# Editing a nanobody against a Devosia DUF6894 protein

The target was a DUF6894 domain-containing protein from the bacterium Devosia. The site combined a loop near the start of its chain with neighboring strands.

Target sequence: MPRYFFHVVNGEFLPDAEGMEIDALDRVKAEAIRVAGEMIRDQGFKLWQTGRYDMYVVDEQNRTQLKLSFEAEDLTGELSGEPDTAMKGTG

Starting binder, a 122-residue nanobody: EVQLVESGGGLVQPGRSLTLSCAASGFTVSTYVMGWYRQAPGKQRELVAFIWNNFTLYADSVKGRFTISRDNAKNSIYLQMNSLRPEDTALYYCAKSPEDNGRFSENDAVYWGQGTQVTVSS

Predicted complex (target, then binder):
């Protein structure tokens, strides 16, 4: 039965050394969403601090089969009279 | 004592290839997160690639062109750089994570050597 590993990068590398046996791609995708959602919820403000959460779903041959990414961007400073970002020239 | 010695840099034309080597001593590379960083003049040092166990990760700018690898018998890591571009010009550093538990943070102190210069110029 295929085994998949759910490695996470969110300001740090969090390896999945154990993995999980899953025999259907739809179930792999569902598990990736479930785990990522729980981690983001449980880690509070971390996504706001790092700006990005990436999960790499890797097979037993070390081939990345799926990538799930979340991105957070705080725009409150840009709304204070700066509708385009050209004024900050920081892009 | 931890030591990392980079080699293999040089001056090459765009589109060519180079292989960088990092010989490690004082620890076993297979149990740590090992990586390559680069720093161009006037810029911040950036992560190029890392390897842990069987997992590898690459910066978007080098993905598909660079390959990190490890040789446990030689206690060394390598960076195969193909299709080199002028923007790859930098001092390249080998790096070791501080702990052998597979965890690695960008903000953690890492050990790295003196670097090897790669210059890509027409």
């Amino acid at each position: 039965m295929p085994r998949y590993f759910f490695h996470v990068v969110n300001g740090e590398f969090l390896p999945d050394a154990e993995g999980m046996e899953i025999d259907a791609l739809d179930r792999v995708k569902a598990e990736a969403i479930r785990v990522a959602g729980e981690m983001i919820r449980d880690q509070g403000f971390k996504l706001w601090q790092t700006g990005r959460y990436d999960m790499y779903v890797v097979d037993e041959q070390n081939r990345t089969q799926l990538k799930l990414s979340f991105e957070a961007e705080d725009l409150t400073g840009e709304l204070s009279g700066e509708p385009d970002t050209a004024m900050k020239g920081t892009g | 004592e931890v030591q990392l010695v980079e080699s293999g840099g040089g001056l090459v034309q765009p589109g060519r290839s180079l292989t960088l080597s990092c010989a490690a001593s004082g620890f076993t590379v297979s149990t740590y997160v090992m990586g390559w960083y680069r720093q161009a003049p006037g810029k911040q040092r950036e992560l190029v690639a890392f390897i842990w166990n069987n997992f590898t990760l690459y910066a978007d700018s080098v993905k598909g062109r660079f390959t990190i690898s490890r040789d446990n018998a030689k206690n060394s890591i390598y960076l195969q750089m193909n299709s080199l571009r002028p923007e790859d010009t930098a001092l390249y550093y080998c790096a070791k994570s501080p702990e052998d538990n597979g965890r690695f943070s960008e903000n953690d102190a890492v050990y790295w050597g003196q670097g090897t210069q790669v210059t890509v110029s027409s």

Numbering runs sequentially along each chain, without an antibody scheme. All structures and binding effects here were computed, and none was measured in a laboratory.

At the start, the binder's second variable loop, CDR2, supplied most contacts. Its F50, W52 and F55 gathered around target F13, while its N54, F55 and L57 reached the strands. In CDR3, F104 shared a backbone hydrogen bond with target F13. Each trial edited the best binder so far, called the working design.

## Trial 1: F50D

With the starting design as the baseline, F50D lowered predicted affinity. Binder F50 had rested against target F13, and the aspartate variant could not be placed reliably. A charged group was probably a poor partner for that nonpolar ring. The edit was dropped.

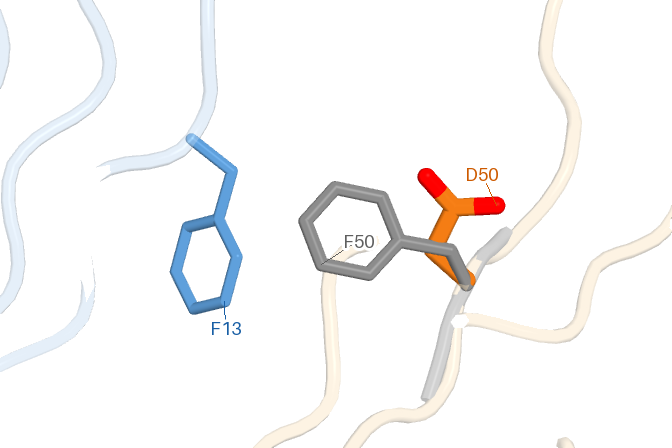
F50D near target F13, with the variant laid onto the earlier pose (old side chain gray, new one orange, target residues blue). Only one of the repeated predictions is pictured each time, with dashes for its possible hydrogen bonds; the text goes by what most predictions agree on, which may be fewer bonds.

## Trial 2: V33T, F50L and N54A

V33T, F50L and N54A were evaluated together, and the result was a tighter predicted binder. In CDR1, T33 settled against target F13, which valine had only grazed. Binder L50 kept the contact with that ring, and A54 still hydrogen-bonded to target N62 through its backbone.

The pose also shifted. Binder R103 gained a salt bridge with target E12 and contact with target L14, while binder S105 met target E12. No single edit could be credited, and all three entered the working design.

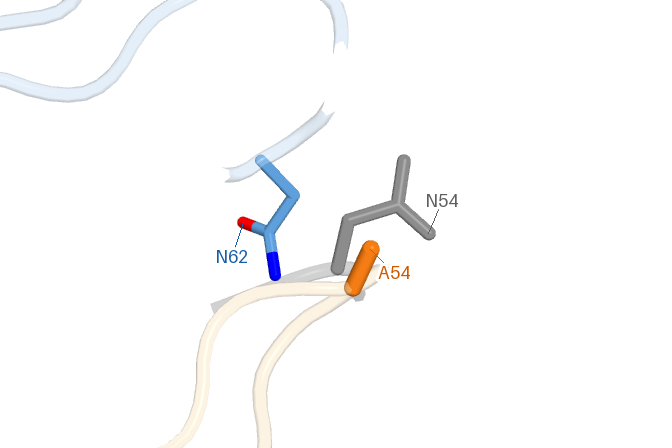
N54A beside target N62.

## Trial 3: T33Y

Here's what T33Y did to this binder: it sharply lowered predicted affinity. Threonine had sat against target F13, but with tyrosine no dependable complex emerged. The much larger side chain may have crowded the residues around that ring. T33 stayed.

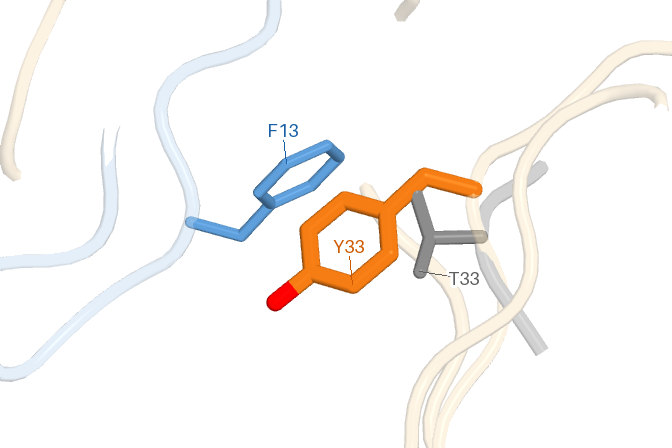
T33Y beside target F13.

## Trial 4: L50I, W52I and A54Q

The L50I, W52I and A54Q variant was expected to bind far more weakly than the working design. Binder L50 had touched target F13, A54 had bonded to target N62, and W52 had spanned target H7, F13, P15 and A17. Afterward, the binder's position was uncertain. Losing the broad tryptophan surface was a plausible cause, though not an isolated one. None of the edits was kept.

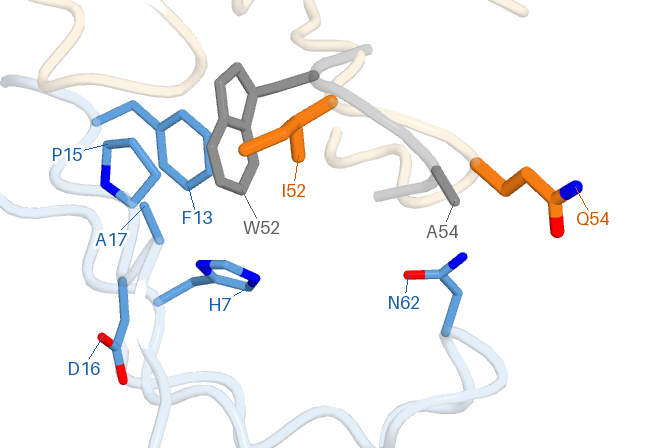
W52I and A54Q with target H7, F13, P15, A17 and N62.

## Trial 5: L57I, N101D and F104V

Against the working design, L57I, N101D and F104V kept predicted affinity about at baseline. Binder residue 57 traded target Y56 for F13, and D101 brushed target P15 as asparagine had. Binder V104 lost the packing against target F13 but retained the backbone hydrogen bond, suggesting that a ring was dispensable at 104. The working design did not change.

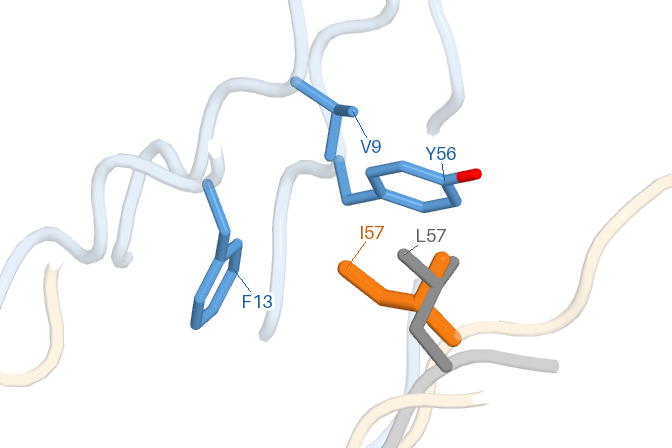
L57I with target V9, F13 and Y56.

## Trial 6: N101R, F104Y and S105R

Next came N101R, F104Y and S105R, which gave a far looser predicted binder. In a shifted pose, binder Y104 gave up the backbone bond to target F13, bonded to the backbone of target F6, and lay among target residues including V8, L14, V35 and M39. Binder residue 101 lost its faint touch on target P15, and 105 left target E12 to skim L14.

Binder R103 exchanged its salt bridge to target E12 for others to D16 and E31, while binder W52 lost target F13 and P15. The new contacts apparently did not make up for the old ones, and the edits were discarded.

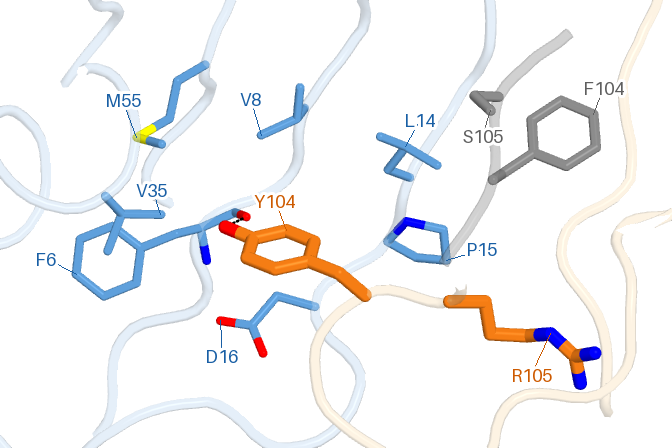
F104Y and S105R near target F6, V8, L14, P15, D16 and V35, with the old binder laid onto the new pose.

## Trial 7: F55I

What F55I did was cut predicted affinity steeply. Binder F55 had linked the target's loop residue F13 with its strand residues H7, Y56 and V58, and the variant had no trustworthy placement. Isoleucine is also hydrophobic, but probably lacked the reach and flat face to cover that patch. F55 stayed.

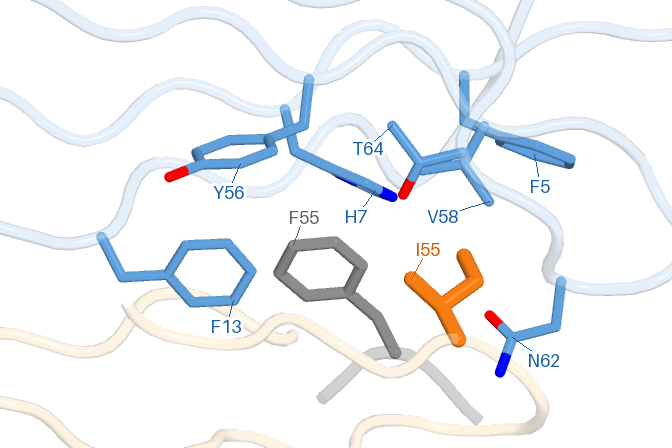
F55I with target H7, F13, Y56, V58 and N62.

## Trial 8: L50V, F55V and D108S

The L50V, F55V and D108S variant was predicted to show much weaker binding, and its pose was unresolved. Removing binder D108 took a negative charge away from target E12, which might ordinarily help. However, both valines shortened side chains that had met target F13, and the previous trial suggested that losing the F55 ring could suffice to explain the drop. All three were set aside.

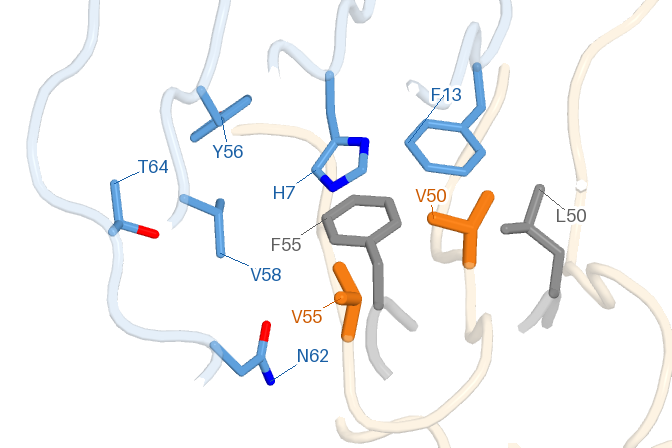
F55V and L50V with target H7, F13, Y56 and V58.

## Trial 9: L50F

Relative to the working design, L50F raised predicted affinity. Both side chains contacted target F13, but phenylalanine, the starting residue, probably offered a better ring-to-ring fit. Binder T33 eased away from target F13, and a like-charge approach between framework K63 and target K67 disappeared in this model. F50 was carried forward with T33 and A54.

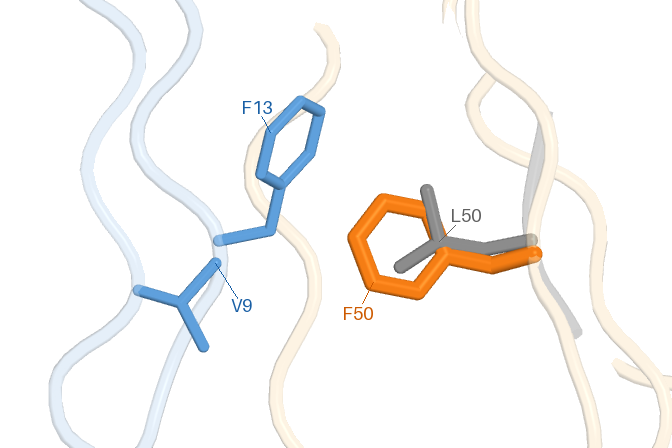
L50F with target V9 and F13.

## Trial 10: A54L

A54L was evaluated next, and the modelled binder was about as tight as the working design. Leucine, like alanine, lay against target N62 and hydrogen-bonded to it through the backbone. That bond needed no side-chain atoms, which may explain the tolerance. A54 was retained.

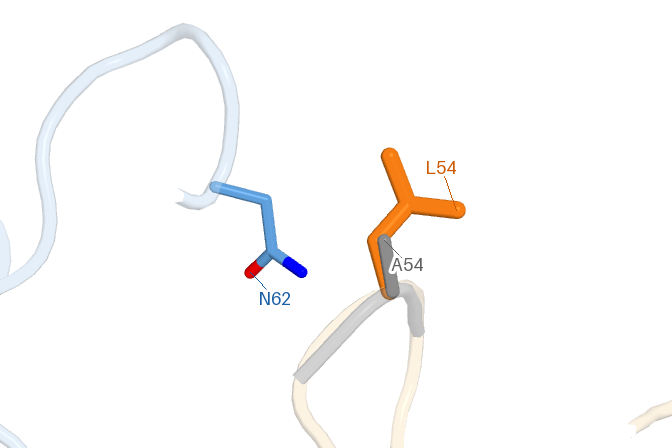
A54L beside target N62.

## Trial 11: F50M, W52L and G102M

Here's what F50M, W52L and G102M did: they greatly lowered predicted affinity. Binder F50 and W52 had both pressed against target F13, while G102 had skimmed target F13 and P15. The variant yielded no reliable pose. Removing two aromatic side chains, adding bulk at the glycine, or both could have been responsible. The edits were dropped.

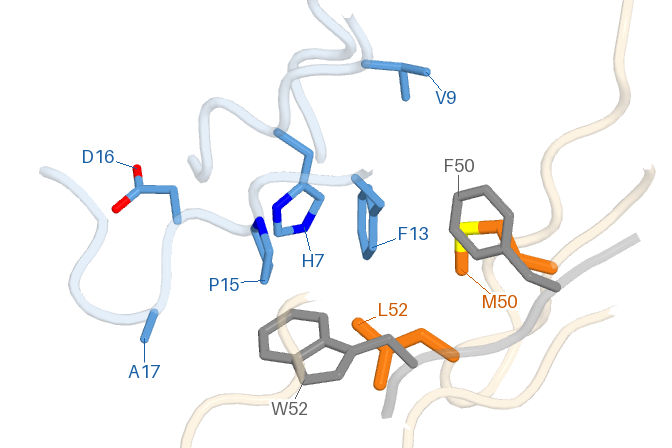
W52L and F50M with target H7, F13, P15 and A17.

## Trial 12: T33A

The T33A variant was expected to bind far more weakly than the working design. Threonine had only a glancing contact with target F13 by then, and alanine made no consistent contact at all. So small a difference did not explain so large a loss. T33 remained.

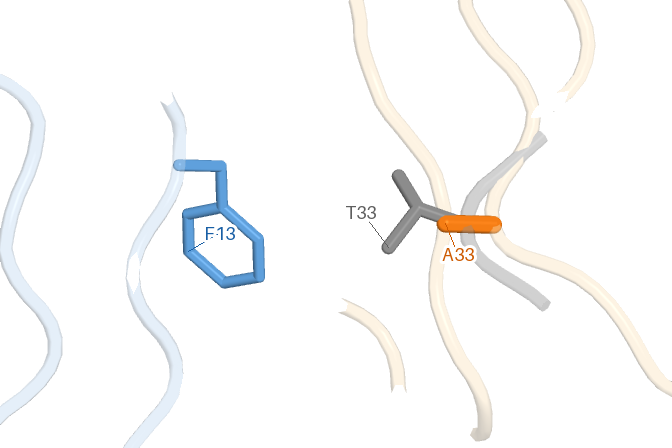
T33A near target F13.

## Trial 13: E106I

With the working design as the baseline, E106I raised predicted affinity. This CDR3 glutamate had hardly reached target G11. Isoleucine lay against it and formed a backbone-to-backbone hydrogen bond, adding to the one between binder F104 and target F13. Isoleucine favors extended backbones, which may have helped the loops pair, and removing a negative charge near target E12 may also have contributed. I106 joined the working design.

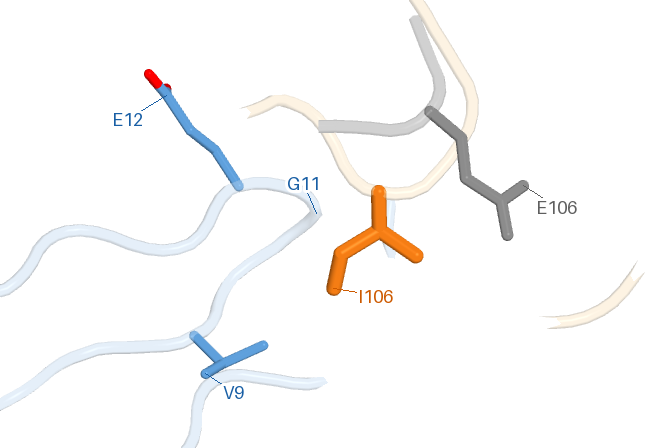
E106I with target V9, G11 and E12.

## Trial 14: N101F

The edit under evaluation was N101F, and it produced a much looser predicted binder. Both residues only brushed target P15, and binder R103 even gained packing against target E12. The contacts left this loss unexplained, and N101 stayed.

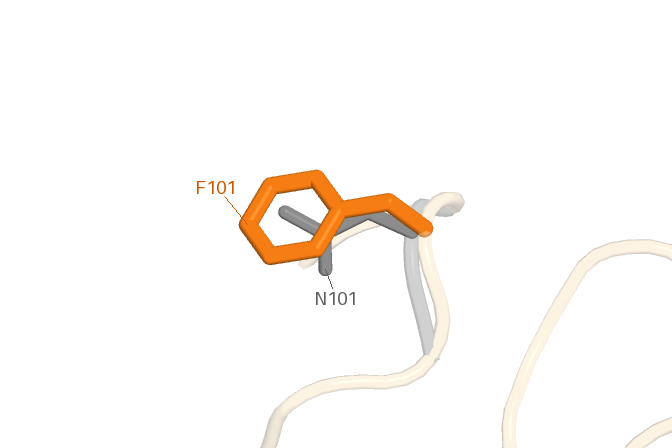
N101F, with no target residue close enough to be drawn.

## Trial 15: R103Q

As for R103Q, it left predicted affinity essentially unchanged. Glutamine lost the salt bridge to target E12 but still leaned on target L14. The charge pair apparently added little, as is common where water competes for both partners. The working design kept R103.

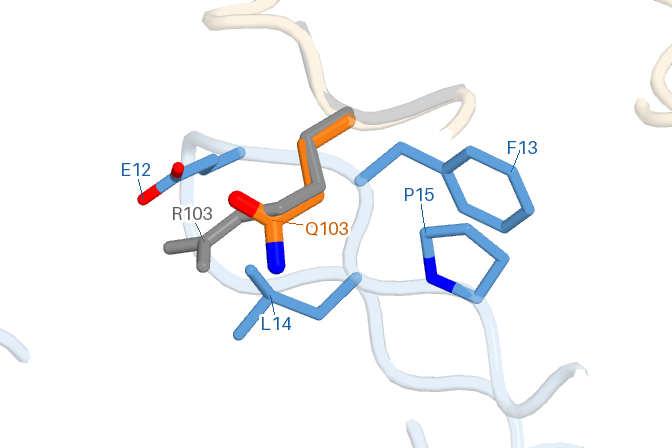
R103Q with target E12, F13, L14 and P15.

## Trial 16: A54P, F104Y and S105R

The A54P, F104Y and S105R variant was predicted to bind far more weakly. Yet binder P54 preserved the contacts with target N62, Y104 preserved those with target F13, and R105 rested on target E12, which serine had only grazed. These contacts offered no explanation. F104Y and S105R also accompanied the loss in trial 6, but neither was tried alone. Nothing was carried forward.

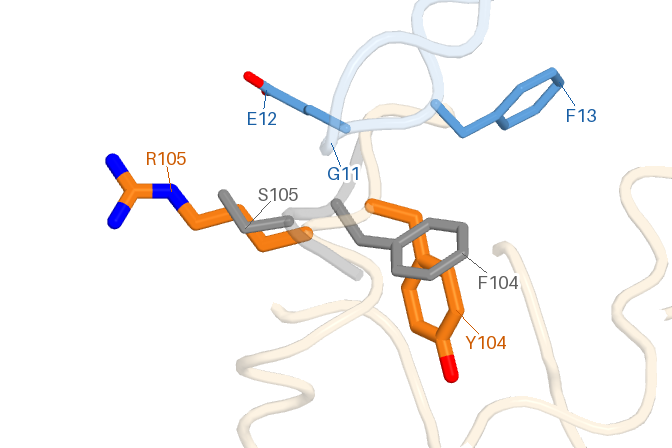
F104Y and S105R with target G11, E12 and F13.

## Trial 17: G102L, F104W and S105V

Compared with the working design, G102L, F104W and S105V lowered predicted affinity sharply. Binder W104 held the backbone bond to target F13 but lost the packing. Binder L102 and V105 touched the target loop only lightly, like their predecessors, while R103 gained packing against target E12. Extra bulk may have strained CDR3, although no single edit could be blamed. All were rejected.

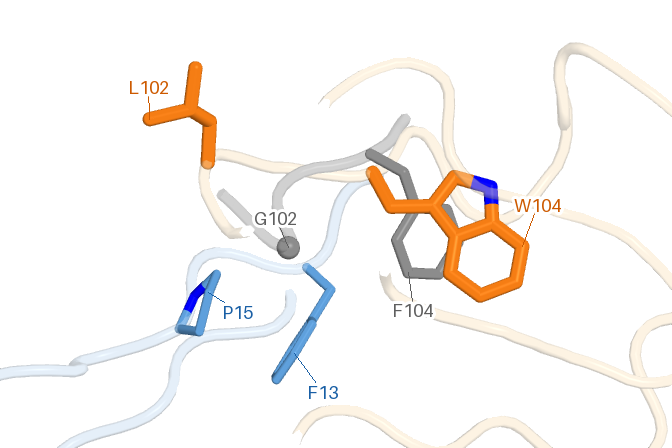
F104W and G102L with target F13 and P15.

## The final design: V33T, N54A and E106I

The best design came from trial 13 and differed from the start by V33T, N54A and E106I. It was predicted to bind far better than the start, with a confidently modelled interface, although binder K63 again lay near target K67.

Final sequence: EVQLVESGGGLVQPGRSLTLSCAASGFTVSTYTMGWYRQAPGKQRELVAFIWNAFTLYADSVKGRFTISRDNAKNSIYLQMNSLRPEDTALYYCAKSPEDNGRFSINDAVYWGQGTQVTVSS

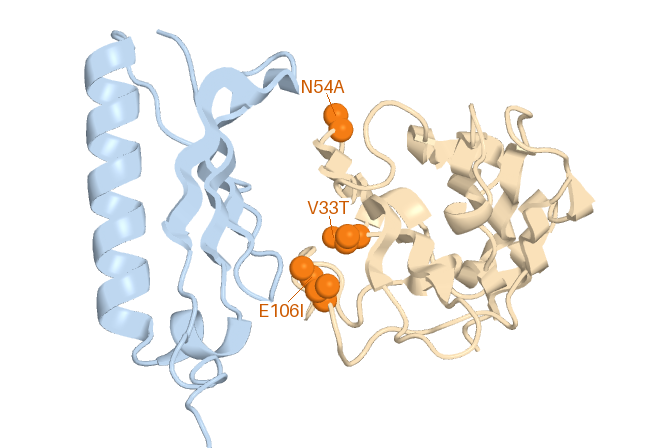
The final complex, with the target pale blue, the binder pale orange and side chains that differ from the start as orange spheres.

## What this target wants from a binder

The predictions favored aromatic side chains around target F13, supplied by binder F50, W52 and F55. Single edits supported the rings at 50 and 55, whereas W52 was only replaced alongside other residues. Nearby, binder position 33 suited threonine far better than alanine or tyrosine.

They also favored backbone hydrogen bonds from binder 54 to target N62, 104 to target F13, and 106 to target G11. Alanine or leucine served at 54, phenylalanine or valine at 104, and isoleucine outdid glutamate at 106. Binder 103 did not need a charge.

The predictions argued against aspartate at binder 50, smaller branched residues at 55, phenylalanine at 101, and combinations that enlarged 104 and 105. Above all, they favored keeping the aromatic cluster intact while CDR3 paired its backbone with the target loop.